# Side-chain changes in a minibinder against a DUF86 protein

Target, a DUF86 domain-containing protein from Cyanobacteriota: MTEVDPNIVLRKLDFLDDYLNRLEPLCAISLTDYLADSNTQLMVERLLQLSFQVAIDVNRYLLKTVNLPQPEKNFDTFEEMSRCGILTPELAKILAPSGSLRNRLVHMYDEIDPVKIHECIQLALQEYPKYQRQILQYLDTLEDDRG

Starting minibinder, 92 residues: HEPTAEEHLAGIQRQIAIKEAMYADGERYLSEADKREFHSVMADVKRRYDHIKNNIKDPAVKRYQAYKTLLQAKAFLGELSALLRRLKAAAQ

A model of the two together, with the target as the first chain:
């Protein structure tokens, strides 16, 4: 088993915190105003993409450290995180679609549905702090085992 | 750029102020249990903040431990914001 370097994970979680804090004021924008404001759409799309990417990168890093297979699809990494006990099944199921959405944001930008993206702001702000807490709890279990 | 402990502390202080303002704006819609949860979690956040602030120059305080402590506080602040948004929306 490869040892976890917690600083790698902590740095990524700090980036995620920054992205979520930047998203927070955008959550109050109505769908009507959001659809009329292309600058806001770009900001939200980028912040969500970055937030999803952080979680995917943390998932893949931690799965590698426990010698579990790296699923090809980002969607599937959340289920694997649940199977190894790092994420609860409930949270993993809620977050798994963000892996697919991250791919669309990066690769299929001309097929992005802004109504769906607007809906994701509140979901991300609601669920990604729970992800941070569960990852930090996992890191605590590793430190307790070491002394 | 890697943030310093001082930068993390400043960020947490700003987020505390934001969450307290959200609480003041929405507290009339919260149950007594939700008010107790907000205060309990916020007290934990402030305890972590104060611990690092008061010991930031102590060479025995490792940068890693301070960093983890501050990130735990940040995650709790995010959960409080989500709680307040859900409860405020449900009350309207």
């Amino acid at each position: 088993m490869t040892e976890v370097d917690p600083n790698i994970v902590l740095r990524k979680l700090d980036f995620l915190d920054d992205y979520l804090n930047r998203l927070e004021p955008l959550c109050a924008i109505s769908l009507t105003d959001y659809l009329a404001d292309s600058n806001t759409q770009l900001m939200v799309e980028r912040l969500l993409q970055l937030s999803f990417q952080v979680a995917i990168d943390v998932n893949r890093y931690l799965l590698k450290t426990v010698n579990l297979p790296q699923p090809e699809k980002n969607f599937d990494t959340f289920e694997e995180m649940s199977r190894c006990g790092i994420l609860t099944p409930e949270l993993a199921k809620i977050l798994a679609p963000s892996g697919s959405l991250r791919n669309r944001l990066v690769h299929m930008y001309d097929e992005i549905d802004p109504v769906k993206i607007h809906e994701c702001i509140q979901l991300a702000l609601q669920e990604y702090p729970k992800y941070q807490r569960q990852i930090l709890q996992y890191l605590d279990t590793l430190e307790d085992d070491r002394g | 750029h890697e943030p310093t402990a001082e930068e993390h502390l400043a960020g947490i202080q700003r987020q505390i102020a934001i969450k307290e303002a959200m609480y003041a704006d929405g507290e009339r819609y919260l149950s007594e249990a939700d008010k107790r949860e907000f205060h309990s979690v916020m007290a934990d956040v402030k305890r972590r903040y104060d611990h690092i602030k008061n010991n930031i120059k102590d060479p025995a305080v490792k940068r890693y431990q301070a960093y983890k402590t501050l990130l735990q506080a940040k995650a709790f602040l995010g959960e409080l914001s989500a709680l307040l948004r859900r409860l405020k929306a449900a009350a309207q």

The site is helical, with target Leu10 and Leu136 lying among charged residues, including target Asp14, Asp17, Glu24, Arg133, Asp140 and Glu143. The binder meets it mainly through helix 3.

All structures and binding effects here are computed predictions, not measurements. Each step is compared with the parent sequence, the best design so far. Residues belong to the binder unless marked as the target's.

## Lys19His/Phe76Asp

Q: In which direction does Lys19His/Phe76Asp shift predicted affinity?

A: Sharply downward. In helix 1, position 19 loses its salt bridge to target Glu24. Asp76 replaces aromatic packing against target Arg133 with a salt bridge, while Lys74 loses its bridge to target Asp14. Neither change can be blamed alone.

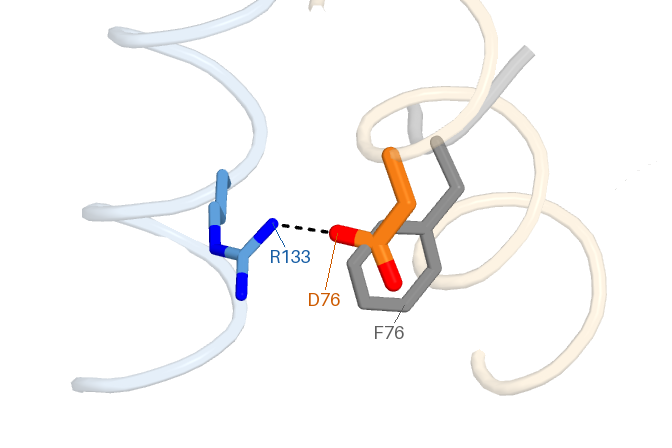
Phe76Asp beside target Arg133, with the old side chain gray, the new one orange and the target blue. Here and below, any dashes link polar atoms that lie close in one sampled model; the text follows the consensus of the predictions, so the two can differ.

## Lys74Tyr

Q: Is Lys74Tyr predicted to strengthen or weaken binding?

A: It is predicted to weaken it. Tyrosine still rests against target Asp17, but the salt bridge to target Asp14 disappears, as does Lys19's to target Glu24. Positive charge probably suits this acidic patch better.

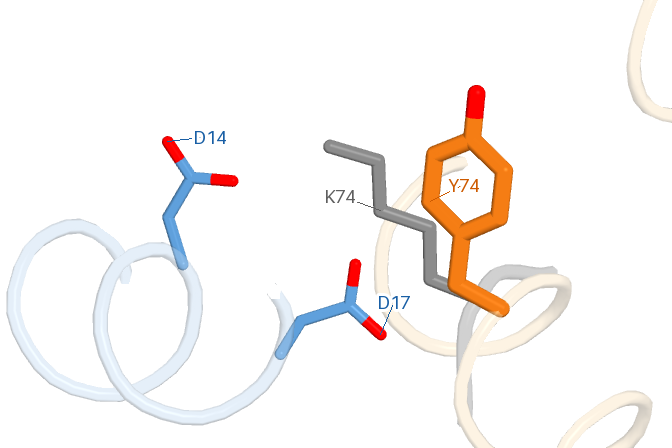
Lys74Tyr with target Asp14 and Asp17.

## Val41Phe/Tyr67Met

Q: Is Val41Phe/Tyr67Met a gain, a loss or neutral for binding?

A: A predicted gain, and it becomes the parent sequence. Tyr67 lies against target Leu10, Arg11 and Asp14, whereas methionine only grazes that leucine. Position 41, in helix 2, makes no lasting contact either way. Leu71 now reaches target Leu13 and Ala75 reaches target Arg133, so helix 3 may sit better, though neither change is tested alone.

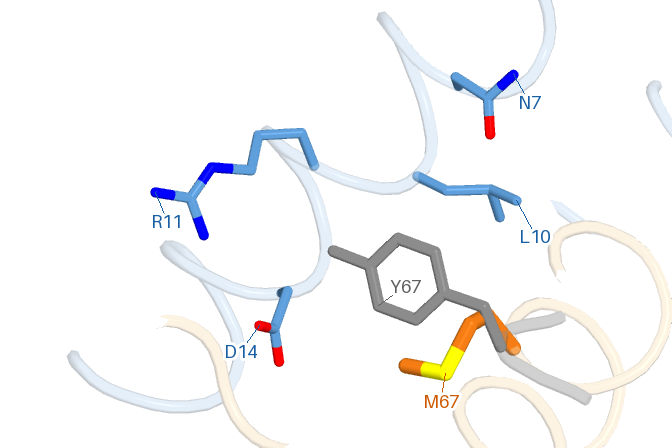
Tyr67Met with target Asn7, Leu10, Arg11 and Asp14.

## Lys19Tyr/Ser81Tyr

Q: Which way does Lys19Tyr/Ser81Tyr move predicted affinity?

A: Neither way, so the parent sequence stays. Position 19 only brushes target Glu24 before and after. Ser81 hydrogen-bonds to that glutamate, while Tyr81 packs against it and bonds to its backbone, apparently an even trade.

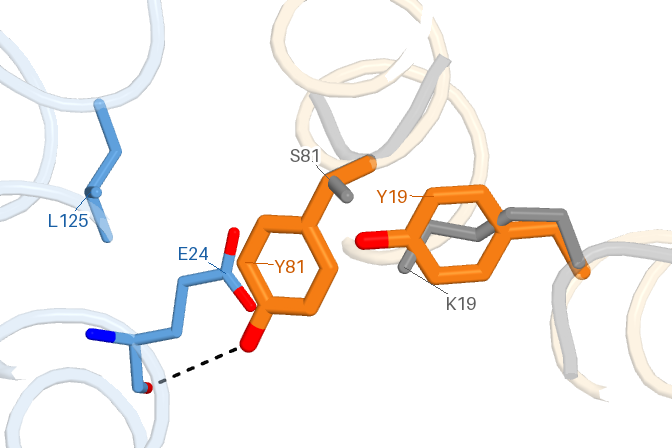
Lys19Tyr/Ser81Tyr with target Glu24 and Leu125.

## Glu27Arg

Q: Is Glu27Arg expected to strengthen or weaken binding?

A: Neither; predicted binding stays about the same, and the change is dropped. This helix 1 position has no stable target contact with either charge, which may explain the indifference.

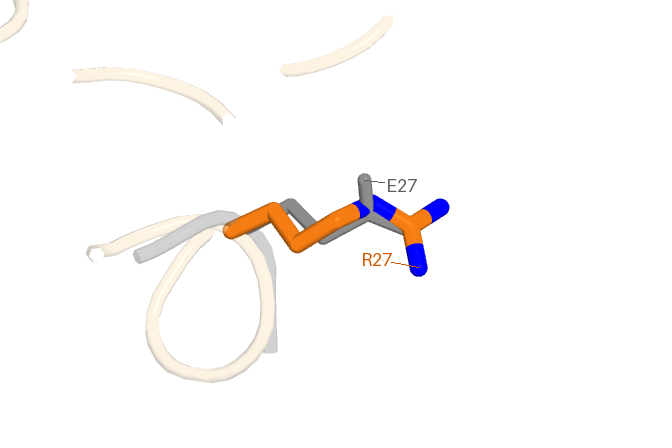
Glu27Arg, with no target residue near enough to draw.

## Leu71Val/Glu79Leu

Q: Does Leu71Val/Glu79Leu count as gain, loss or neutral?

A: Neutral in the prediction, and it is not kept. The shorter Val71 loses target Asp14 but retains target Leu10, Leu13 and Leu136. Leu79 gives up a salt bridge yet packs against target Pro129, Lys130 and Arg133. Preserved nonpolar packing may be enough.

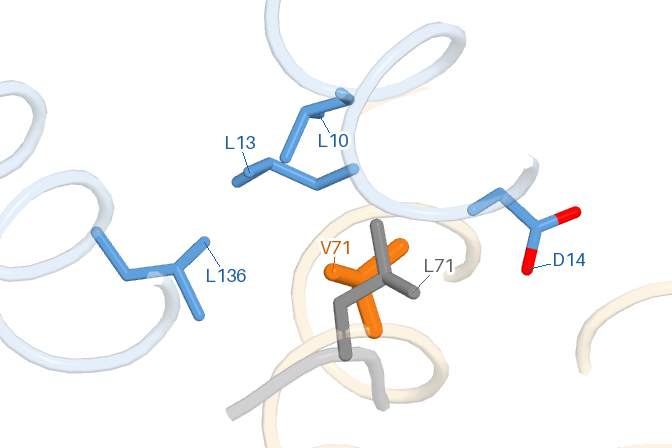
Leu71Val with target Leu10, Leu13, Asp14 and Leu136.

## Glu79Arg/Ser81Gln

Q: In which direction does Glu79Arg/Ser81Gln shift predicted affinity?

A: Steeply downward. In the parent sequence, Glu79 pairs with target Arg133 and Ser81 bonds to target Glu24. The variant cannot be placed reliably, so its contacts are unknown. Repulsion of Arg79 by target Lys130 and Arg133 is one possibility.

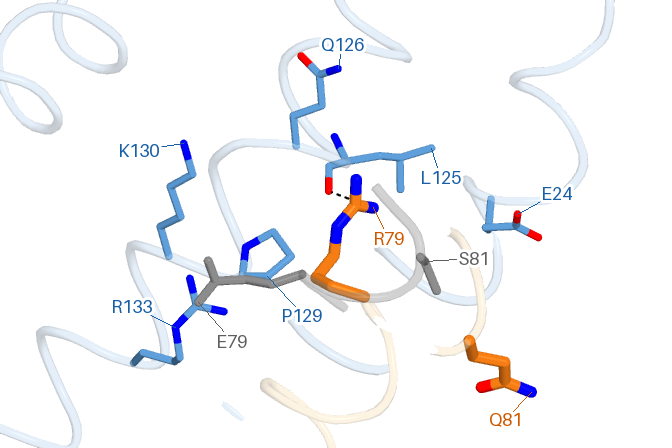
Glu79Arg/Ser81Gln with target residues including Glu24, Lys130 and Arg133.

## Lys74Glu/Ala75Met

Q: Is Lys74Glu/Ala75Met predicted to strengthen or weaken binding?

A: It is predicted to weaken it greatly. In the parent sequence, Lys74 bridges to target Asp17 and Ala75 sits against target Gln132 and Arg133. The variant's placement is uncertain, leaving charge repulsion at 74 and crowding at 75 as conjectures.

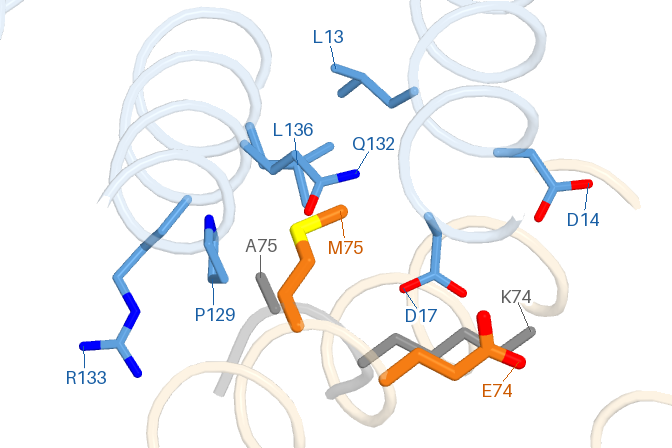
Lys74Glu/Ala75Met with target residues including Asp14, Asp17, Gln132 and Arg133.

## Lys68Glu

Q: Is Lys68Glu a gain, a loss or neutral for binding?

A: A predicted loss. Both side chains touch target Leu10, but lysine forms salt bridges with target Asp140 and Glu143. Glutamate puts a negative charge beside both, probably turning attraction into repulsion.

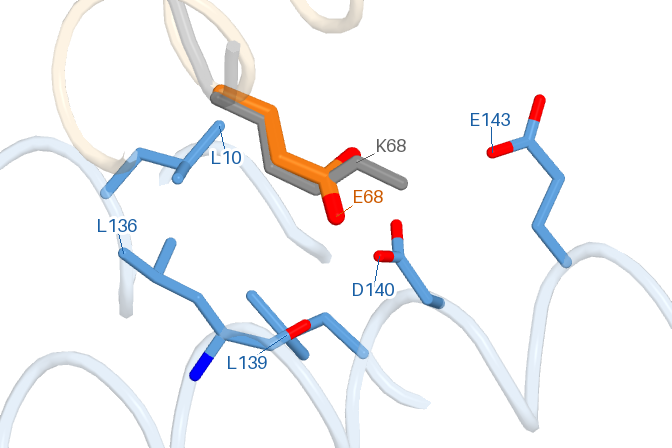
Lys68Glu with target residues including Leu10, Asp140 and Glu143.

## Gln65Lys/Leu71Tyr

Q: Which way does Gln65Lys/Leu71Tyr move predicted affinity?

A: Far downward. Position 65 still touches target Glu143 but no longer hydrogen-bonds to it. Tyr71 gains a hydrogen bond to target Asp14 and loses target Leu13. Its bulky ring may fit poorly among the leucines, though either change could contribute.

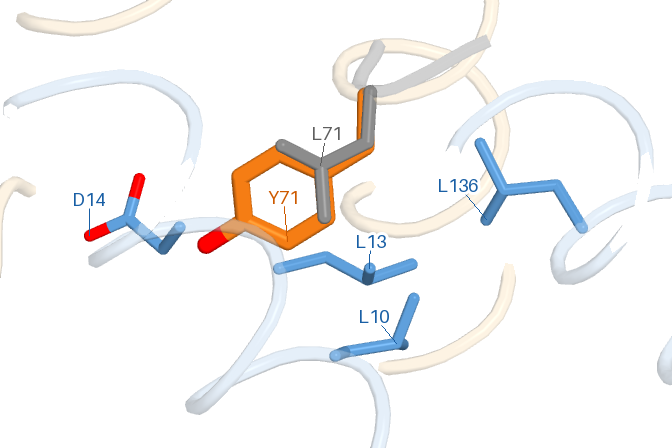
Leu71Tyr with target Leu10, Leu13, Asp14 and Leu136.

## Leu71His

Q: Is Leu71His expected to strengthen or weaken binding?

A: It is expected to weaken it. Histidine keeps leucine's neighbours and adds a hydrogen bond to target Asp14, but Gln65 and Lys68 lose their bonds to target Glu143. A polar ring seems ill suited to this largely nonpolar patch.

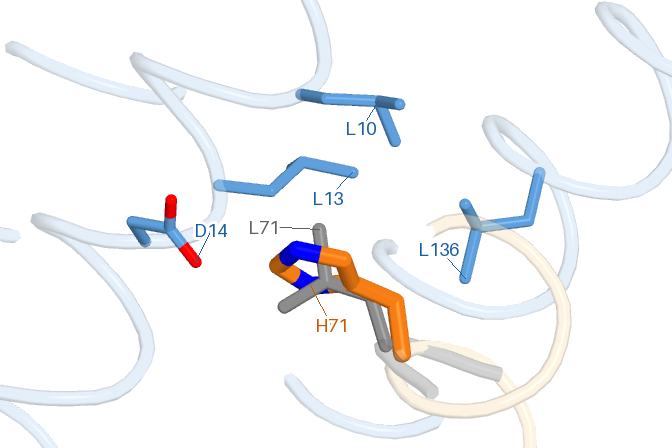
Leu71His with target Leu10, Leu13, Asp14 and Leu136.

## Tyr64Thr/Gln65Asn

Q: Does Tyr64Thr/Gln65Asn count as gain, loss or neutral?

A: Neutral as modelled, so the parent sequence stands. Thr64 keeps contact with target Pro6 and adds a hydrogen bond to target Asn7, while the shorter Asn65 lets go of target Glu143. The effects may cancel.

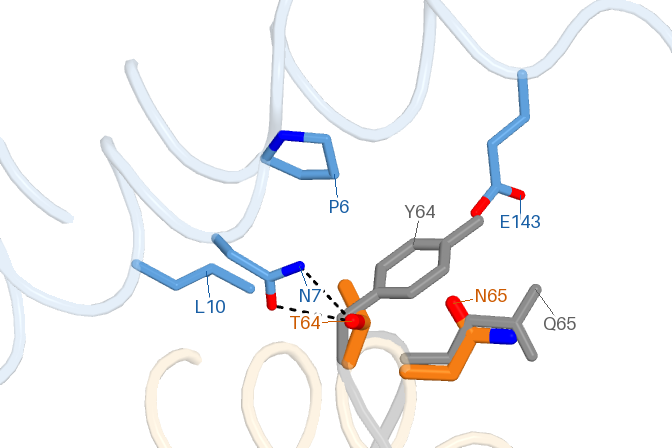
Tyr64Thr/Gln65Asn with target Pro6, Asn7, Leu10 and Glu143.

## Ala75Tyr

Q: In which direction does Ala75Tyr shift predicted affinity?

A: Sharply downward. Tyrosine keeps alanine's contacts with target Gln132 and Arg133 and adds target Leu13, Asp17 and Leu136, including a hydrogen bond to the backbone of target Leu13. However, Leu71 loses target Leu13 and Asp14, suggesting that the ring displaces a well-seated neighbour.

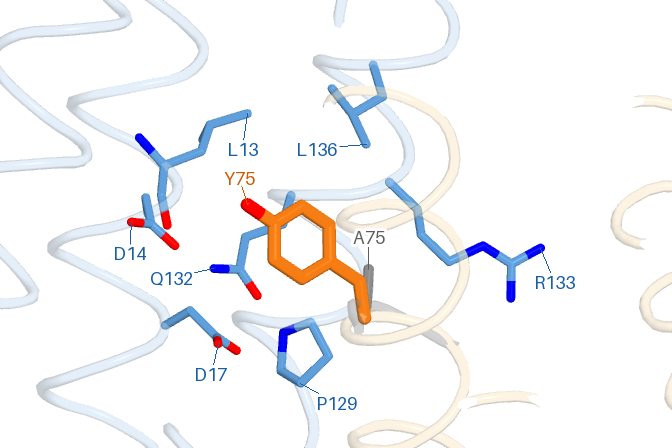
Ala75Tyr with target residues including Leu13, Asp17, Gln132, Arg133 and Leu136.

## Lys19Leu

Q: Is Lys19Leu predicted to strengthen or weaken binding?

A: It is predicted to strengthen it greatly, and the variant becomes the parent sequence. Lysine only skims target Glu24, and leucine makes no lasting contact, so local contacts do not explain the result. Elsewhere, Glu37 and Arg48 gain salt bridges to target Arg133 and Asp140 respectively, Tyr64 hydrogen-bonds to target Glu143, and Glu2 leaves target Arg11. Leucine may alter how the binder's helices settle.

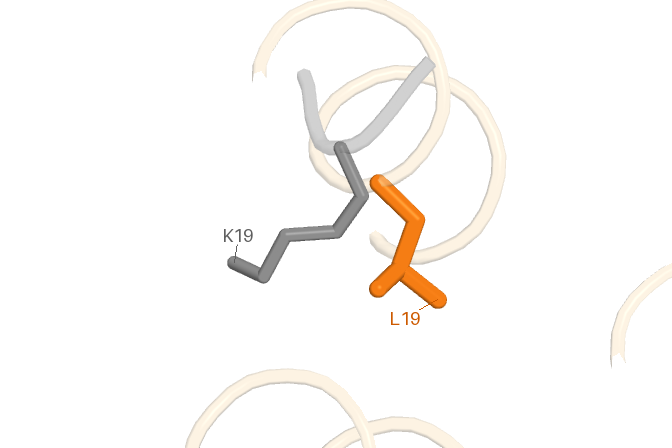
Lys19Leu, with the old binder overlaid on the new pose and no target residue near enough to draw.

## Leu71Asn

Q: Is Leu71Asn a gain, a loss or neutral for binding?

A: A predicted loss. Asparagine keeps target Leu10 and Leu136 but loses target Leu13 and Asp14, and Lys74's bridge to target Asp17 breaks. Since the smaller valine is tolerated in a paired change, polarity is a likelier cause than size.

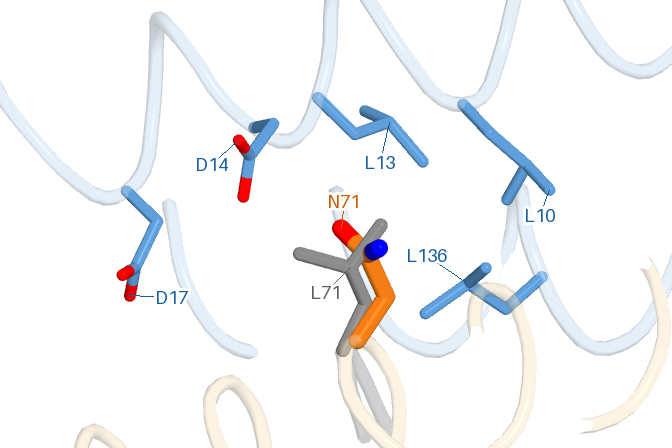
Leu71Asn with target Leu10, Leu13, Asp14, Asp17 and Leu136.

## Phe76Leu

Q: Which way does Phe76Leu move predicted affinity?

A: Downward. Leucine still touches target Arg133, now joined by Phe41, but the salt bridges from Glu37 and Arg48 vanish. The flat aromatic ring may support the arginine better and help position helix 2.

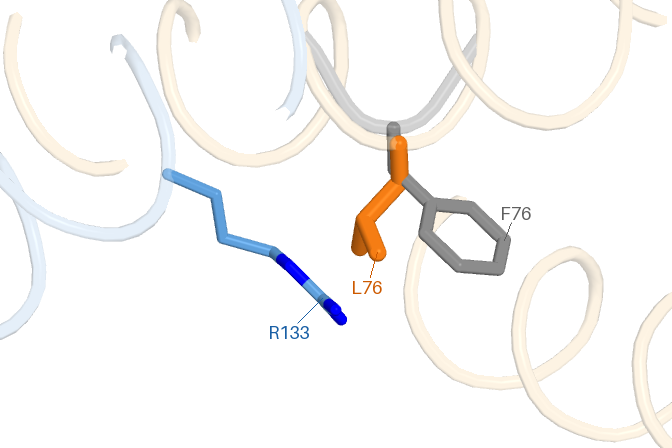
Phe76Leu with target Arg133.

## What this target wants

The best design carries Lys19Leu/Val41Phe/Tyr67Met. Its interface is modelled with confidence, and it is predicted to bind far better than the start.

Final sequence: HEPTAEEHLAGIQRQIAILEAMYADGERYLSEADKREFHSFMADVKRRYDHIKNNIKDPAVKRYQAMKTLLQAKAFLGELSALLRRLKAAAQ

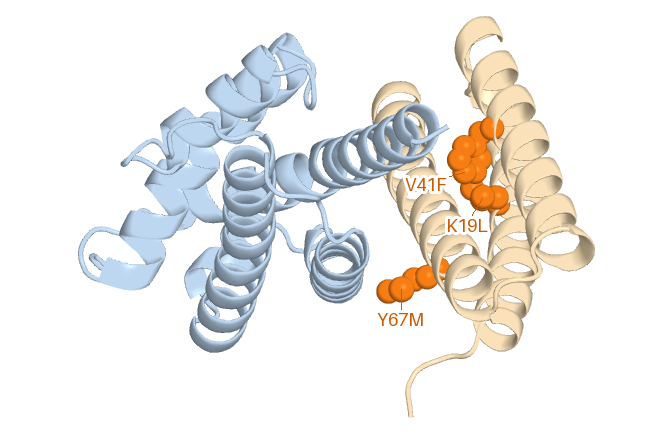
The final complex, with the target pale blue, the binder pale orange and side chains that differ from the start as orange spheres.

The predictions favor an interface carried by helix 3, with an aliphatic residue at 71 against target Leu10, Leu13 and Leu136, a small one at 75, and phenylalanine at 76 against target Arg133. They also favor matched charges: Lys68 facing target Asp140 and Glu143, and Lys74 facing target Asp17. Glu79 pairs with target Arg133, although leucine there is tolerated alongside Val71. Leu19 and the Phe41/Met67 pair are favored too, apparently through indirect effects.

The predictions argue against polar side chains at 71, bulk at 75, and giving up the ring at 76 or the positive charge at 68 or 74. Arginine at 79 is also suspect, though it is tested only together with Gln81.